# Fitting a minibinder to a Bacillus DUF3221 protein

The surface covered on this target, a DUF3221 domain-containing protein from Bacillus, comprises a short strand, nearby loops and a hydrophobic stretch near the N terminus. All structures here are computed, and whether binding rises or falls is a prediction that no experiment has checked.

Target sequence: MRKIGILVLAFFAFISGCNDKEENKIKTPKMQNLVGFILFKDDKSAVFLEGKHAPEKEDFELSQDRLIRKYKNHVVILGLSQIENKEDLVAGKKMKVWFNTLKESDPPKATIKKFNWL

Starting 92-residue binder: DVLEFEVLDEDDGGLLVRMRPRIERVGRNRYNLLVLARAYNPRTGVENNYELPRKGASRDEILRHFRKVARRHPQLAHALEAVMEIARQLPQ

Backbone model:
Amino acid sequence: MRKIGILVLAFFAFISGCNDKEENKIKTPKMQNLVGFILFKDDKSAVFLEGKHAPEKEDFELSQDRLIRKYKNHVVILGLSQIENKEDLVAGKKMKVWFNTLKESDPPKATIKKFNWL
Amino acid sequence: DVLEFEVLDEDDGGLLVRMRPRIERVGRNRYNLLVLARAYNPRTGVENNYELPRKGASRDEILRHFRKVARRHPQLAHALEAVMEIARQLPQ
């Protein structure tokens, strides 16, 4: 059975006042994740190709713009500011990354909390 | 000048989806959009959080953005249809 409710807080409504509906916090939700491969990184961010298939050899030579044209929304920019071991990140190796929020900009972005190799 | 609302959606599998769009008119057929979306599965405990931003976008660009997000995240699609019905009323 499918239920949908729409609340319209109209006008100049500044009402950020839909209070937290999650009053009974019995357990901490699990963080979402993505599986994929880093193509490039710097101190602050990494270009990540989401997917189970390894990048092609030529993909490591492409600019970010060309990667986005080729792979569309499977290219995700990872923020690295919240991980301590970012020096251990290796391009081209299959990995899982965890994050709280996926920002659906162009390209999509996520600040990762942790990673593991697969 | 600002339209804010909330969509609450529950699918047949018990997935709980909440969307809180904020759409600010910044010109003729120009809007700043932010949707805060949450999909929570109480059976698995998995929570997926999303931000759907667009800046200076036309109504049609906003609708195209929502369709793109719905294709990438099918669990959001039904709630996004409700959001899109409201967004279609935006002036051009």
């Amino acid at each position: 059975m499918r239920k949908i409710g729409i609340l319209v807080l109209a006008f100049f409504a500044f009402i950020s006042g839909c209070n937290d509906k999650e009053e009974n916090k019995i357990k901490t939700p699990k963080m979402q994740n993505l599986v994929g491969f880093i193509l490039f990184k710097d101190d602050k961010s990494a270009v990540f190709l989401e997917g189970k298939h390894a990048p092609e050899k030529e993909d490591f030579e492409l600019s970010q713009d060309r990667l986005i044209r080729k792979y569309k929304n499977h290219v995700v920019i990872l923020g690295l500011s919240q991980i301590e071991n970012k020096e251990d990140l290796v391009a081209g190796k299959k990995m899982k990354v965890w994050f709280n929020t996926l920002k659906e900009s162009d390209p999509p972005k996520a600040t990762i909390k942790k990673f593991n190799w697969l | 000048d600002v339209l804010e609302f909330e969509v609450l959606d529950e699918d047949d599998g018990g997935l709980l989806v909440r969307m809180r769009p904020r759409i600010e008119r910044v010109g003729r057929n120009r809007y700043n959009l932010l949707v805060l979306a949450r999909a929570y599965n109480p059976r698995t405990g998995v929570e997926n959080n999303y931000e759907l931003p667009r800046k200076g976008a036309s109504r049609d660009e906003i609708l195209r953005h929502f369709r793109k997000v719905a294709r990438r995240h099918p669990q959001l699609a039904h709630a996004l249809e409700a959001v899109m019905e409201i967004a279609r009323q935006l002036p051009q």

At the start, the binder's fifth strand runs along target residues P29–Q32 and N100–S105, while its first helix faces the target's N73, E104 and D106. Every substitution is made in the binder, and each design is compared with the parent sequence, the best so far.

## Design 1

What do L3→A in the first strand and P53→K in the fifth do?

Predicted binding stays about level. Position 3 is away from the target. Lysine gives up proline's contacts with target K103, E104 and S105, but the binder repositions and its R72 gains polar contacts, which may compensate.

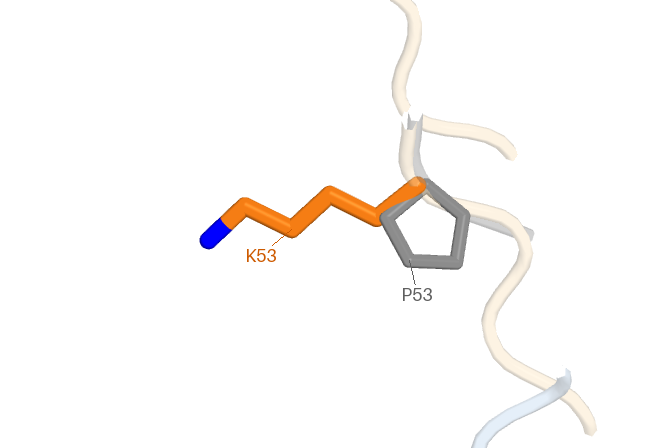
P53→K, with the old binder overlaid and no target residue near enough to draw; close-ups show old side chains gray, new ones orange and target residues blue. These views use one predicted model apiece and draw its polar contacts as dashes; the text goes by what most predictions agree on, which may be fewer bonds.

## Design 2

How does the binder take D9→E in the second strand and K68→R in the first helix?

The model sees little difference. Position 9 loses only glancing contacts. Arginine keeps the positive charge but not lysine's salt bridge to target D106, suggesting that this bridge contributes little.

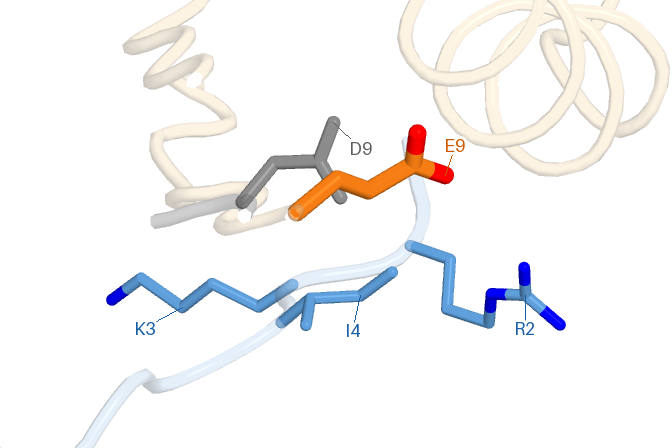
D9→E with target R2, K3 and I4.

## Design 3

What follows from D1→S at the N terminus and H78→R in the second helix?

No real change is expected. Position 1 makes no lasting contact, and the lost contact between binder H78 and target I4 appears dispensable.

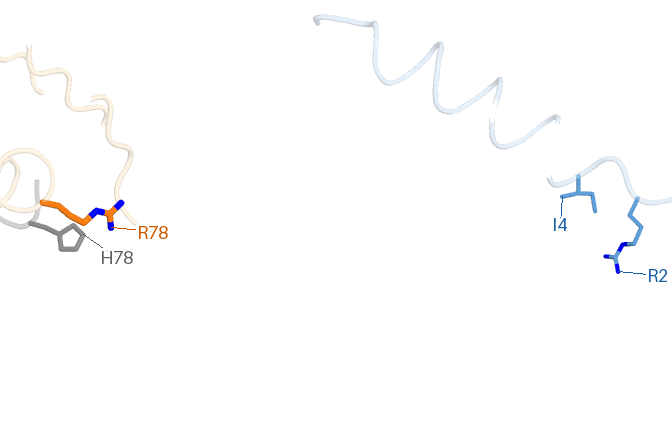
H78→R with target R2 and I4.

## Design 4

What about Y50→F in the fifth strand with H65→Y in the first helix?

The pair is predicted to strengthen binding and becomes the parent sequence. Phenylalanine rests against target L102 as tyrosine did, a hydrophobic pairing that needs no hydroxyl. Where H65 leaned on target E104, the longer Y65 hydrogen-bonds to its backbone, although binder V69 loses touch with that residue. Either substitution could be responsible.

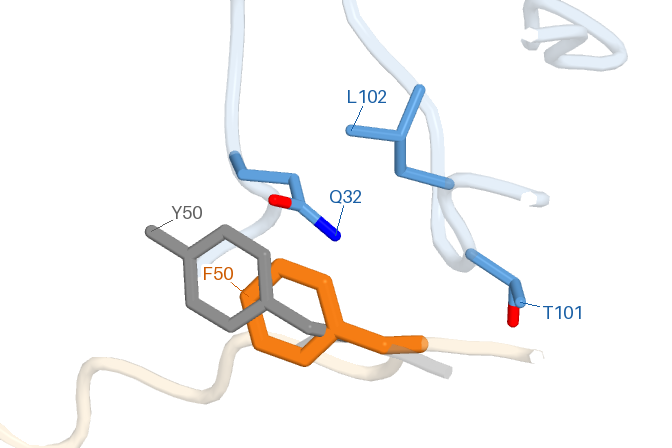
Y50→F with target Q32, T101 and L102.

## Design 5

Do N32→D in the fourth strand and P74→R in the second helix matter?

Predicted binding hardly moves. Neither position engages the target before or after, so the new charges probably have no partner there.

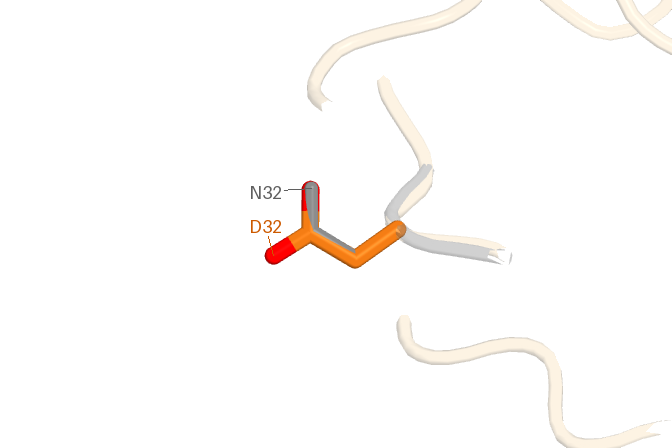
N32→D with the old binder overlaid and no target residue in range.

## Design 6

What if the reversion F50→Y accompanies R72→K in the first helix?

The result is a predicted tie. Either ring at 50 lies against target L102. Lysine drops arginine's contact with target N73 but preserves the salt bridge to E104 as the binder resettles. Tolerance of the reversion hints that Y65 mattered more in design 4, though the second substitution prevents a clean test.

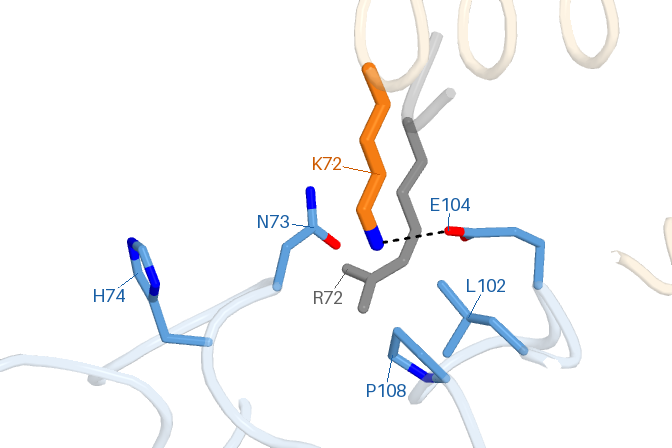
R72→K with target N73, H74, L102, E104 and P108.

## Design 7

How do L3→V in the first strand and N48→K in the fifth fare?

They bring a predicted gain, and both join the parent sequence. Position 3 remains off the interface, and lysine lies against target Q32 as asparagine did. Next door, binder N49 gains a backbone hydrogen bond with target N100. Better strand pairing may explain the gain, but neither substitution is tested alone.

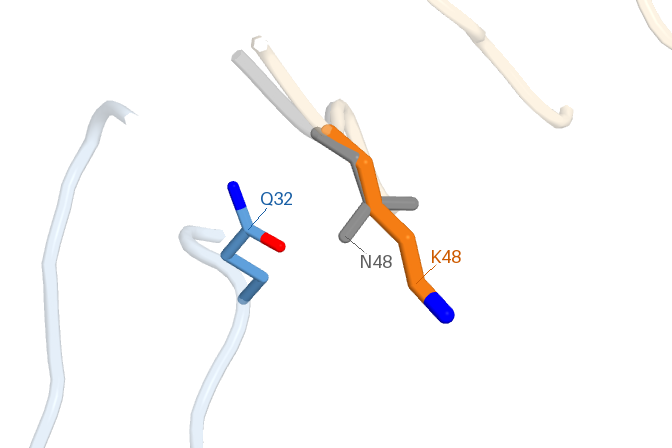
N48→K with target Q32.

## Design 8

What comes of L16→V in the third strand and E47→D in the fifth?

This design is less likely to bind, by the model. Position 16 lies outside the interface. E47 rests on target P29 and shares a backbone hydrogen bond with K30, whereas aspartate only grazes K30 in a displaced binder. The charge is unchanged, so the shorter side chain is a plausible cause.

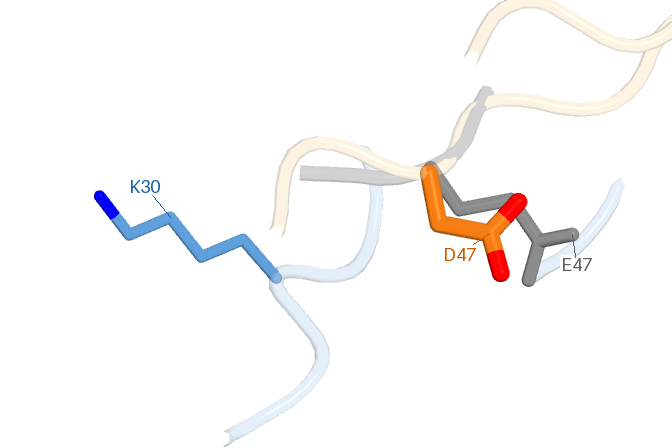
E47→D with target K30, the old binder overlaid.

## Design 9

What is the effect of F5→Y in a loop and K48→I in the fifth strand?

A large loss is predicted. Position 5 only brushes the target with either ring. Isoleucine still meets target Q32, but the binder moves, losing hydrogen bonds from its N49 to Q32 and from its R72 to the target's N73 backbone. A branched hydrophobe may suit polar Q32 poorly, though Y5 could contribute.

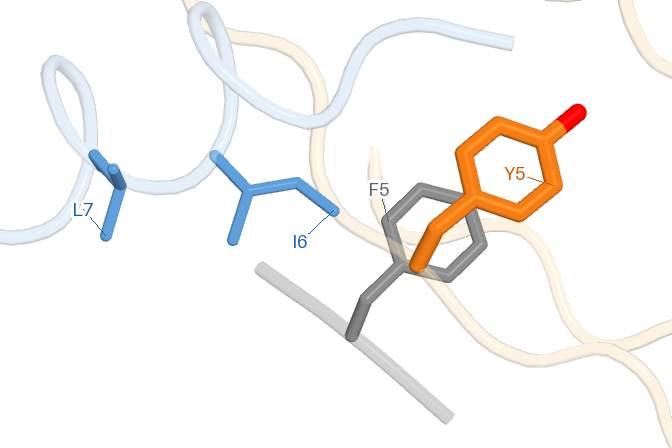
F5→Y with target I6 and L7.

## Design 10

How do P53→D in the fifth strand and R72→Y in the first helix compare with the parent sequence?

Binding is predicted to weaken. Aspartate loses proline's contact with target K103. Tyrosine still touches target N73 but forfeits arginine's hydrogen bonds there and its salt bridge to E104. Since lysine is tolerated at both positions, a more negative binder may suit this acidic patch poorly.

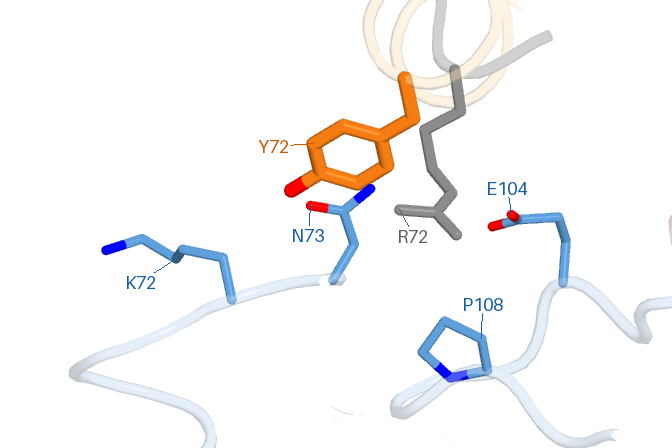
R72→Y with target K72, N73, E104 and P108.

## Design 11

What happens with E47→R and E51→A, both in the fifth strand?

Together they are expected to hurt badly, and no reliable complex emerges. In the parent sequence, E47 pairs with target K30, while E51 lies against T101 and K103 and bonds to the L102 and E104 backbone. Removing two acids beside target lysines may undermine both parts of the pairing.

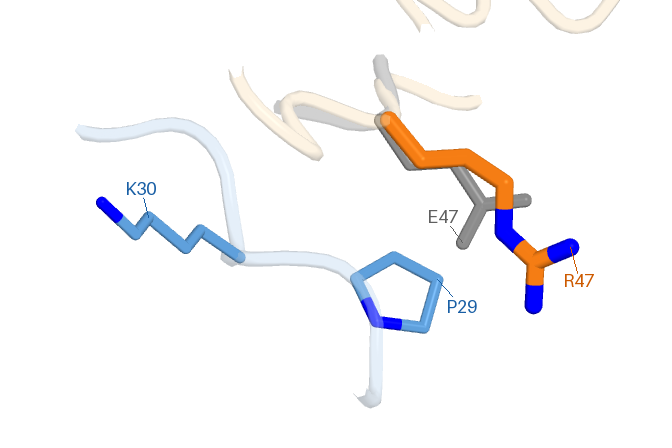
E47→R overlaid on the parent sequence's pose, with target P29 and K30.

## Design 12

What does D9→E in the second strand do alongside A82→V in the second helix?

The prediction is essentially unchanged. Neither position holds the target. The binder slides and its R72 loses the hydrogen bond to the target's N73 backbone, so that bond seems expendable.

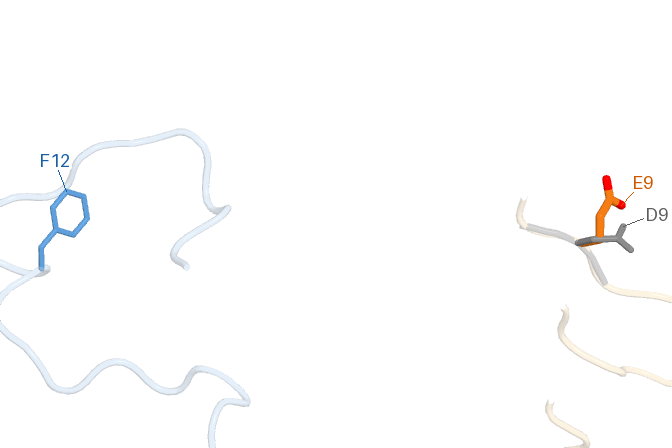
D9→E with target F12.

## Design 13

Where do L16→F in the third strand and R54→Q in the fifth leave the binder?

It is about as likely to bind, by the model. Position 16 stays clear of the target. Neutral glutamine loses the salt bridge to target D106, and binder K68 loses its own as the complex rearranges. Again, D106 looks like an optional partner.

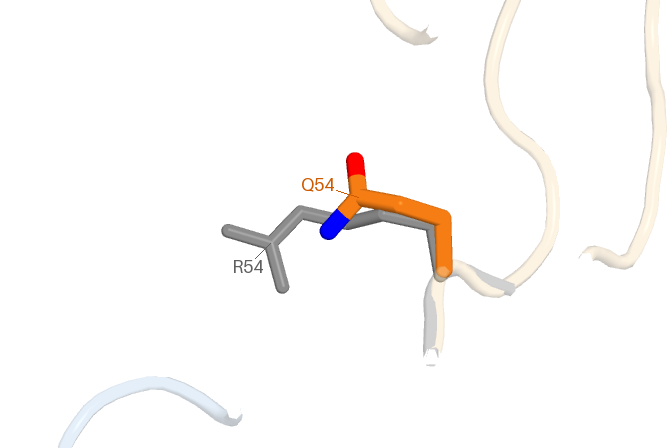
R54→Q with the old binder overlaid and no target residue in range.

## Design 14

What results from E6→Y in a loop and E47→I in the fifth strand?

The model predicts a loss. Tyrosine trades faint contacts with target L7–L9 for contact with F12. Isoleucine keeps glutamate's contacts with target P29 and K30, so contacts explain little. Losing negative charge near K30 is one possibility.

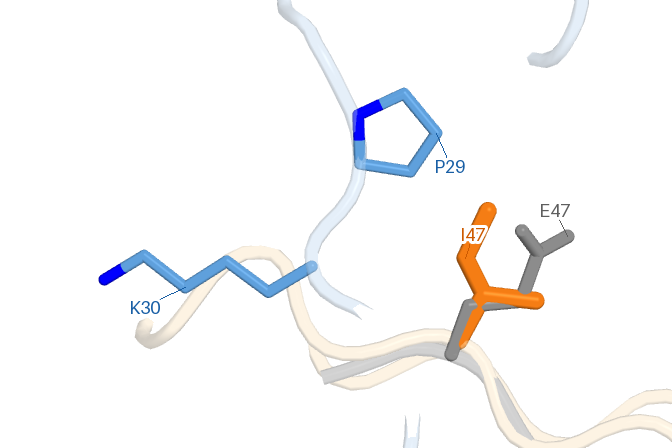
E47→I with target P29 and K30, the old binder overlaid.

## Design 15

And if E47→I is paired with L52→R in the same strand?

Predicted binding falls sharply, and the model cannot place the binder with confidence. L52 lies against target E104 in the parent sequence. Because I47 still allows a complex in design 14, suspicion falls on arginine, which may crowd the binder's nearby R72 despite complementing E104 in charge.

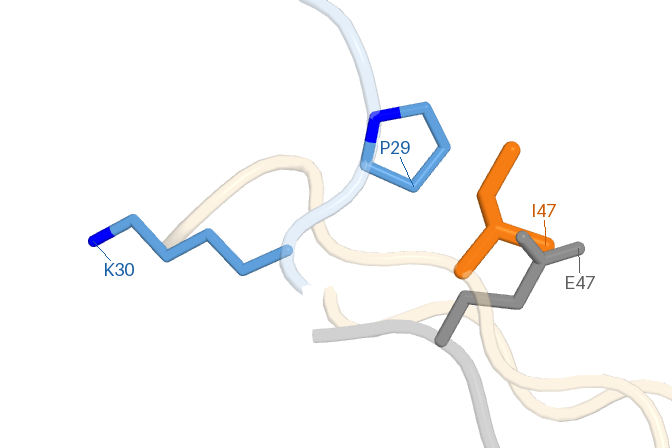
E47→I overlaid on the parent sequence's pose, with target P29 and K30.

## Design 16

How does L16→F in the third strand combine with V46→A in the fifth?

The combination is expected to hurt. Valine lies against target K30, which alanine scarcely reaches in the shifted complex. F16 makes no contact and is tolerated in design 13, so the smaller side chain at 46 is the likelier cause.

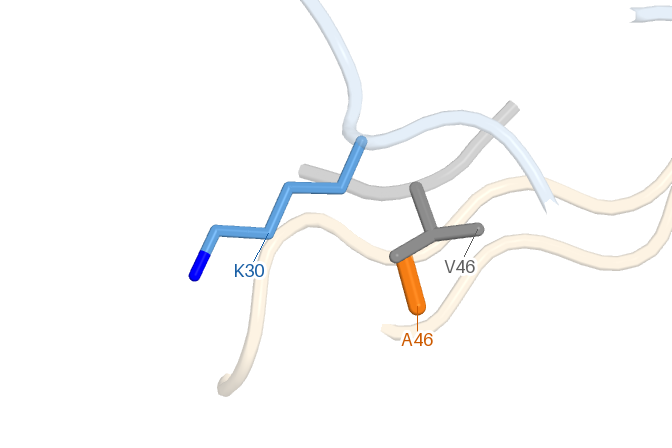
V46→A with target K30.

## Design 17

What do F5→N in a loop and V46→T in the fifth strand bring?

Weaker binding is predicted. Position 5 remains marginal. Threonine has valine's shape yet only skims target K30, and binder N49 loses its backbone pairing with target N100. With design 16, this suggests that the lysine's hydrocarbon stem favors a sizeable nonpolar neighbor.

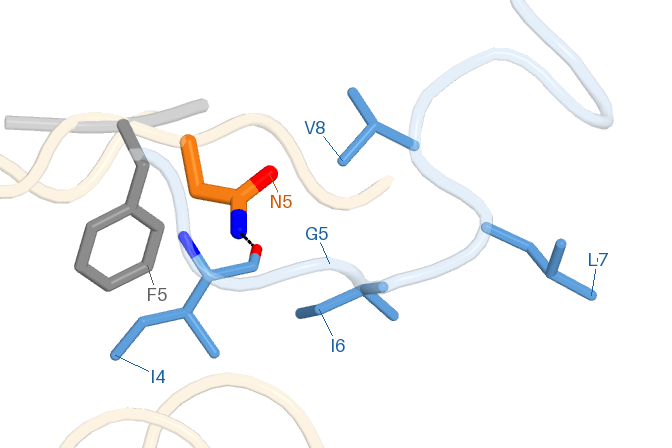
F5→N with target I4, G5, I6, L7 and V8.

## Design 18

What about G45→Y and R54→K, at opposite ends of the fifth strand?

This is a predicted loss. Tyrosine keeps glycine's backbone bond with target K30 and adds contact with K27, while lysine loses the D106 salt bridge. That bridge appears dispensable in design 13, so glycine's backbone freedom may be what is missed.

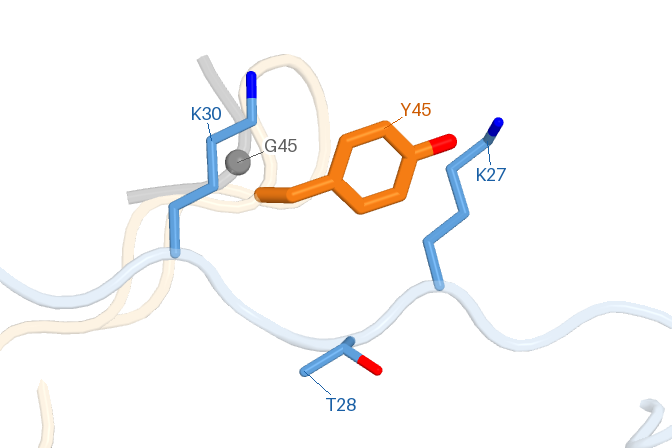
G45→Y with target K27, T28 and K30, the old binder overlaid.

## Design 19

What follows from G45→N in the fifth strand and H73→F just after the first helix?

The design is far less likely to bind, by the model, and yields no trustworthy complex. In the parent sequence, G45 pairs with target K30 and H73 hydrogen-bonds to target E104. Phenylalanine cannot make that bond, and asparagine restricts the backbone more than glycine, so either could be responsible.

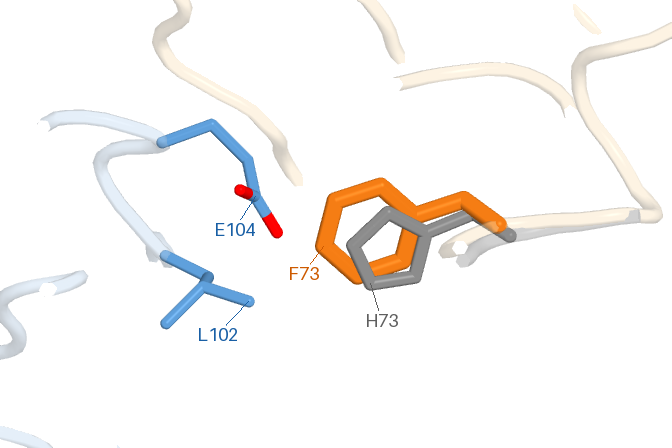
H73→F overlaid on the parent sequence's pose, with target L102 and E104.

## What this target wants

Design 7 is the best overall, carrying L3→V, N48→K, Y50→F and H65→Y. It is predicted to bind far better than the start, with a confidently modelled interface.

Final binder: DVVEFEVLDEDDGGLLVRMRPRIERVGRNRYNLLVLARAYNPRTGVEKNFELPRKGASRDEILRYFRKVARRHPQLAHALEAVMEIARQLPQ

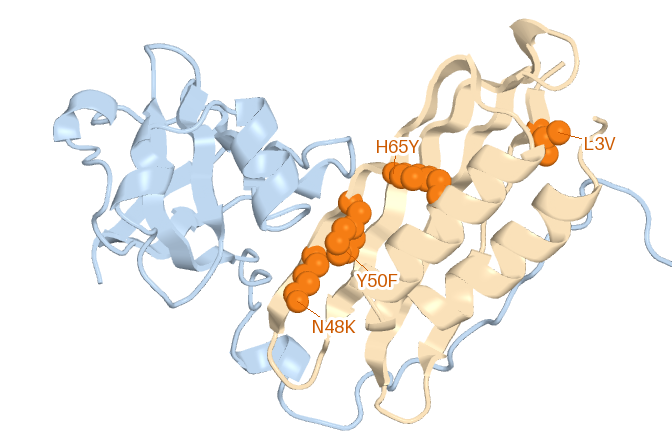
The final complex, with the target pale blue, the binder pale orange and substituted side chains as orange spheres.

The predictions favor a binder strand, residues 45–53, whose backbone pairs with target K30, Q32, N100, L102 and E104. Along it they favor glycine at 45, valine at 46 and glutamate at 47 beside target P29 and K30, lysine at 48 beside Q32, and an aromatic ring at 50 over L102. Binder N49, E51 and L52 complete this stretch.

Around target E104, they favor tyrosine at 65, a positive side chain at 72 and hydrogen-bonding histidine at 73. Salt bridges to target D106 appear optional.

Because substitutions come in pairs, individual preferences remain inferences. The predictions argue against replacing G45, E47 or E51, shrinking V46 or making it polar, and placing isoleucine at 48, arginine at 52 or nonpolar or uncharged aromatic rings in place of R72 and H73.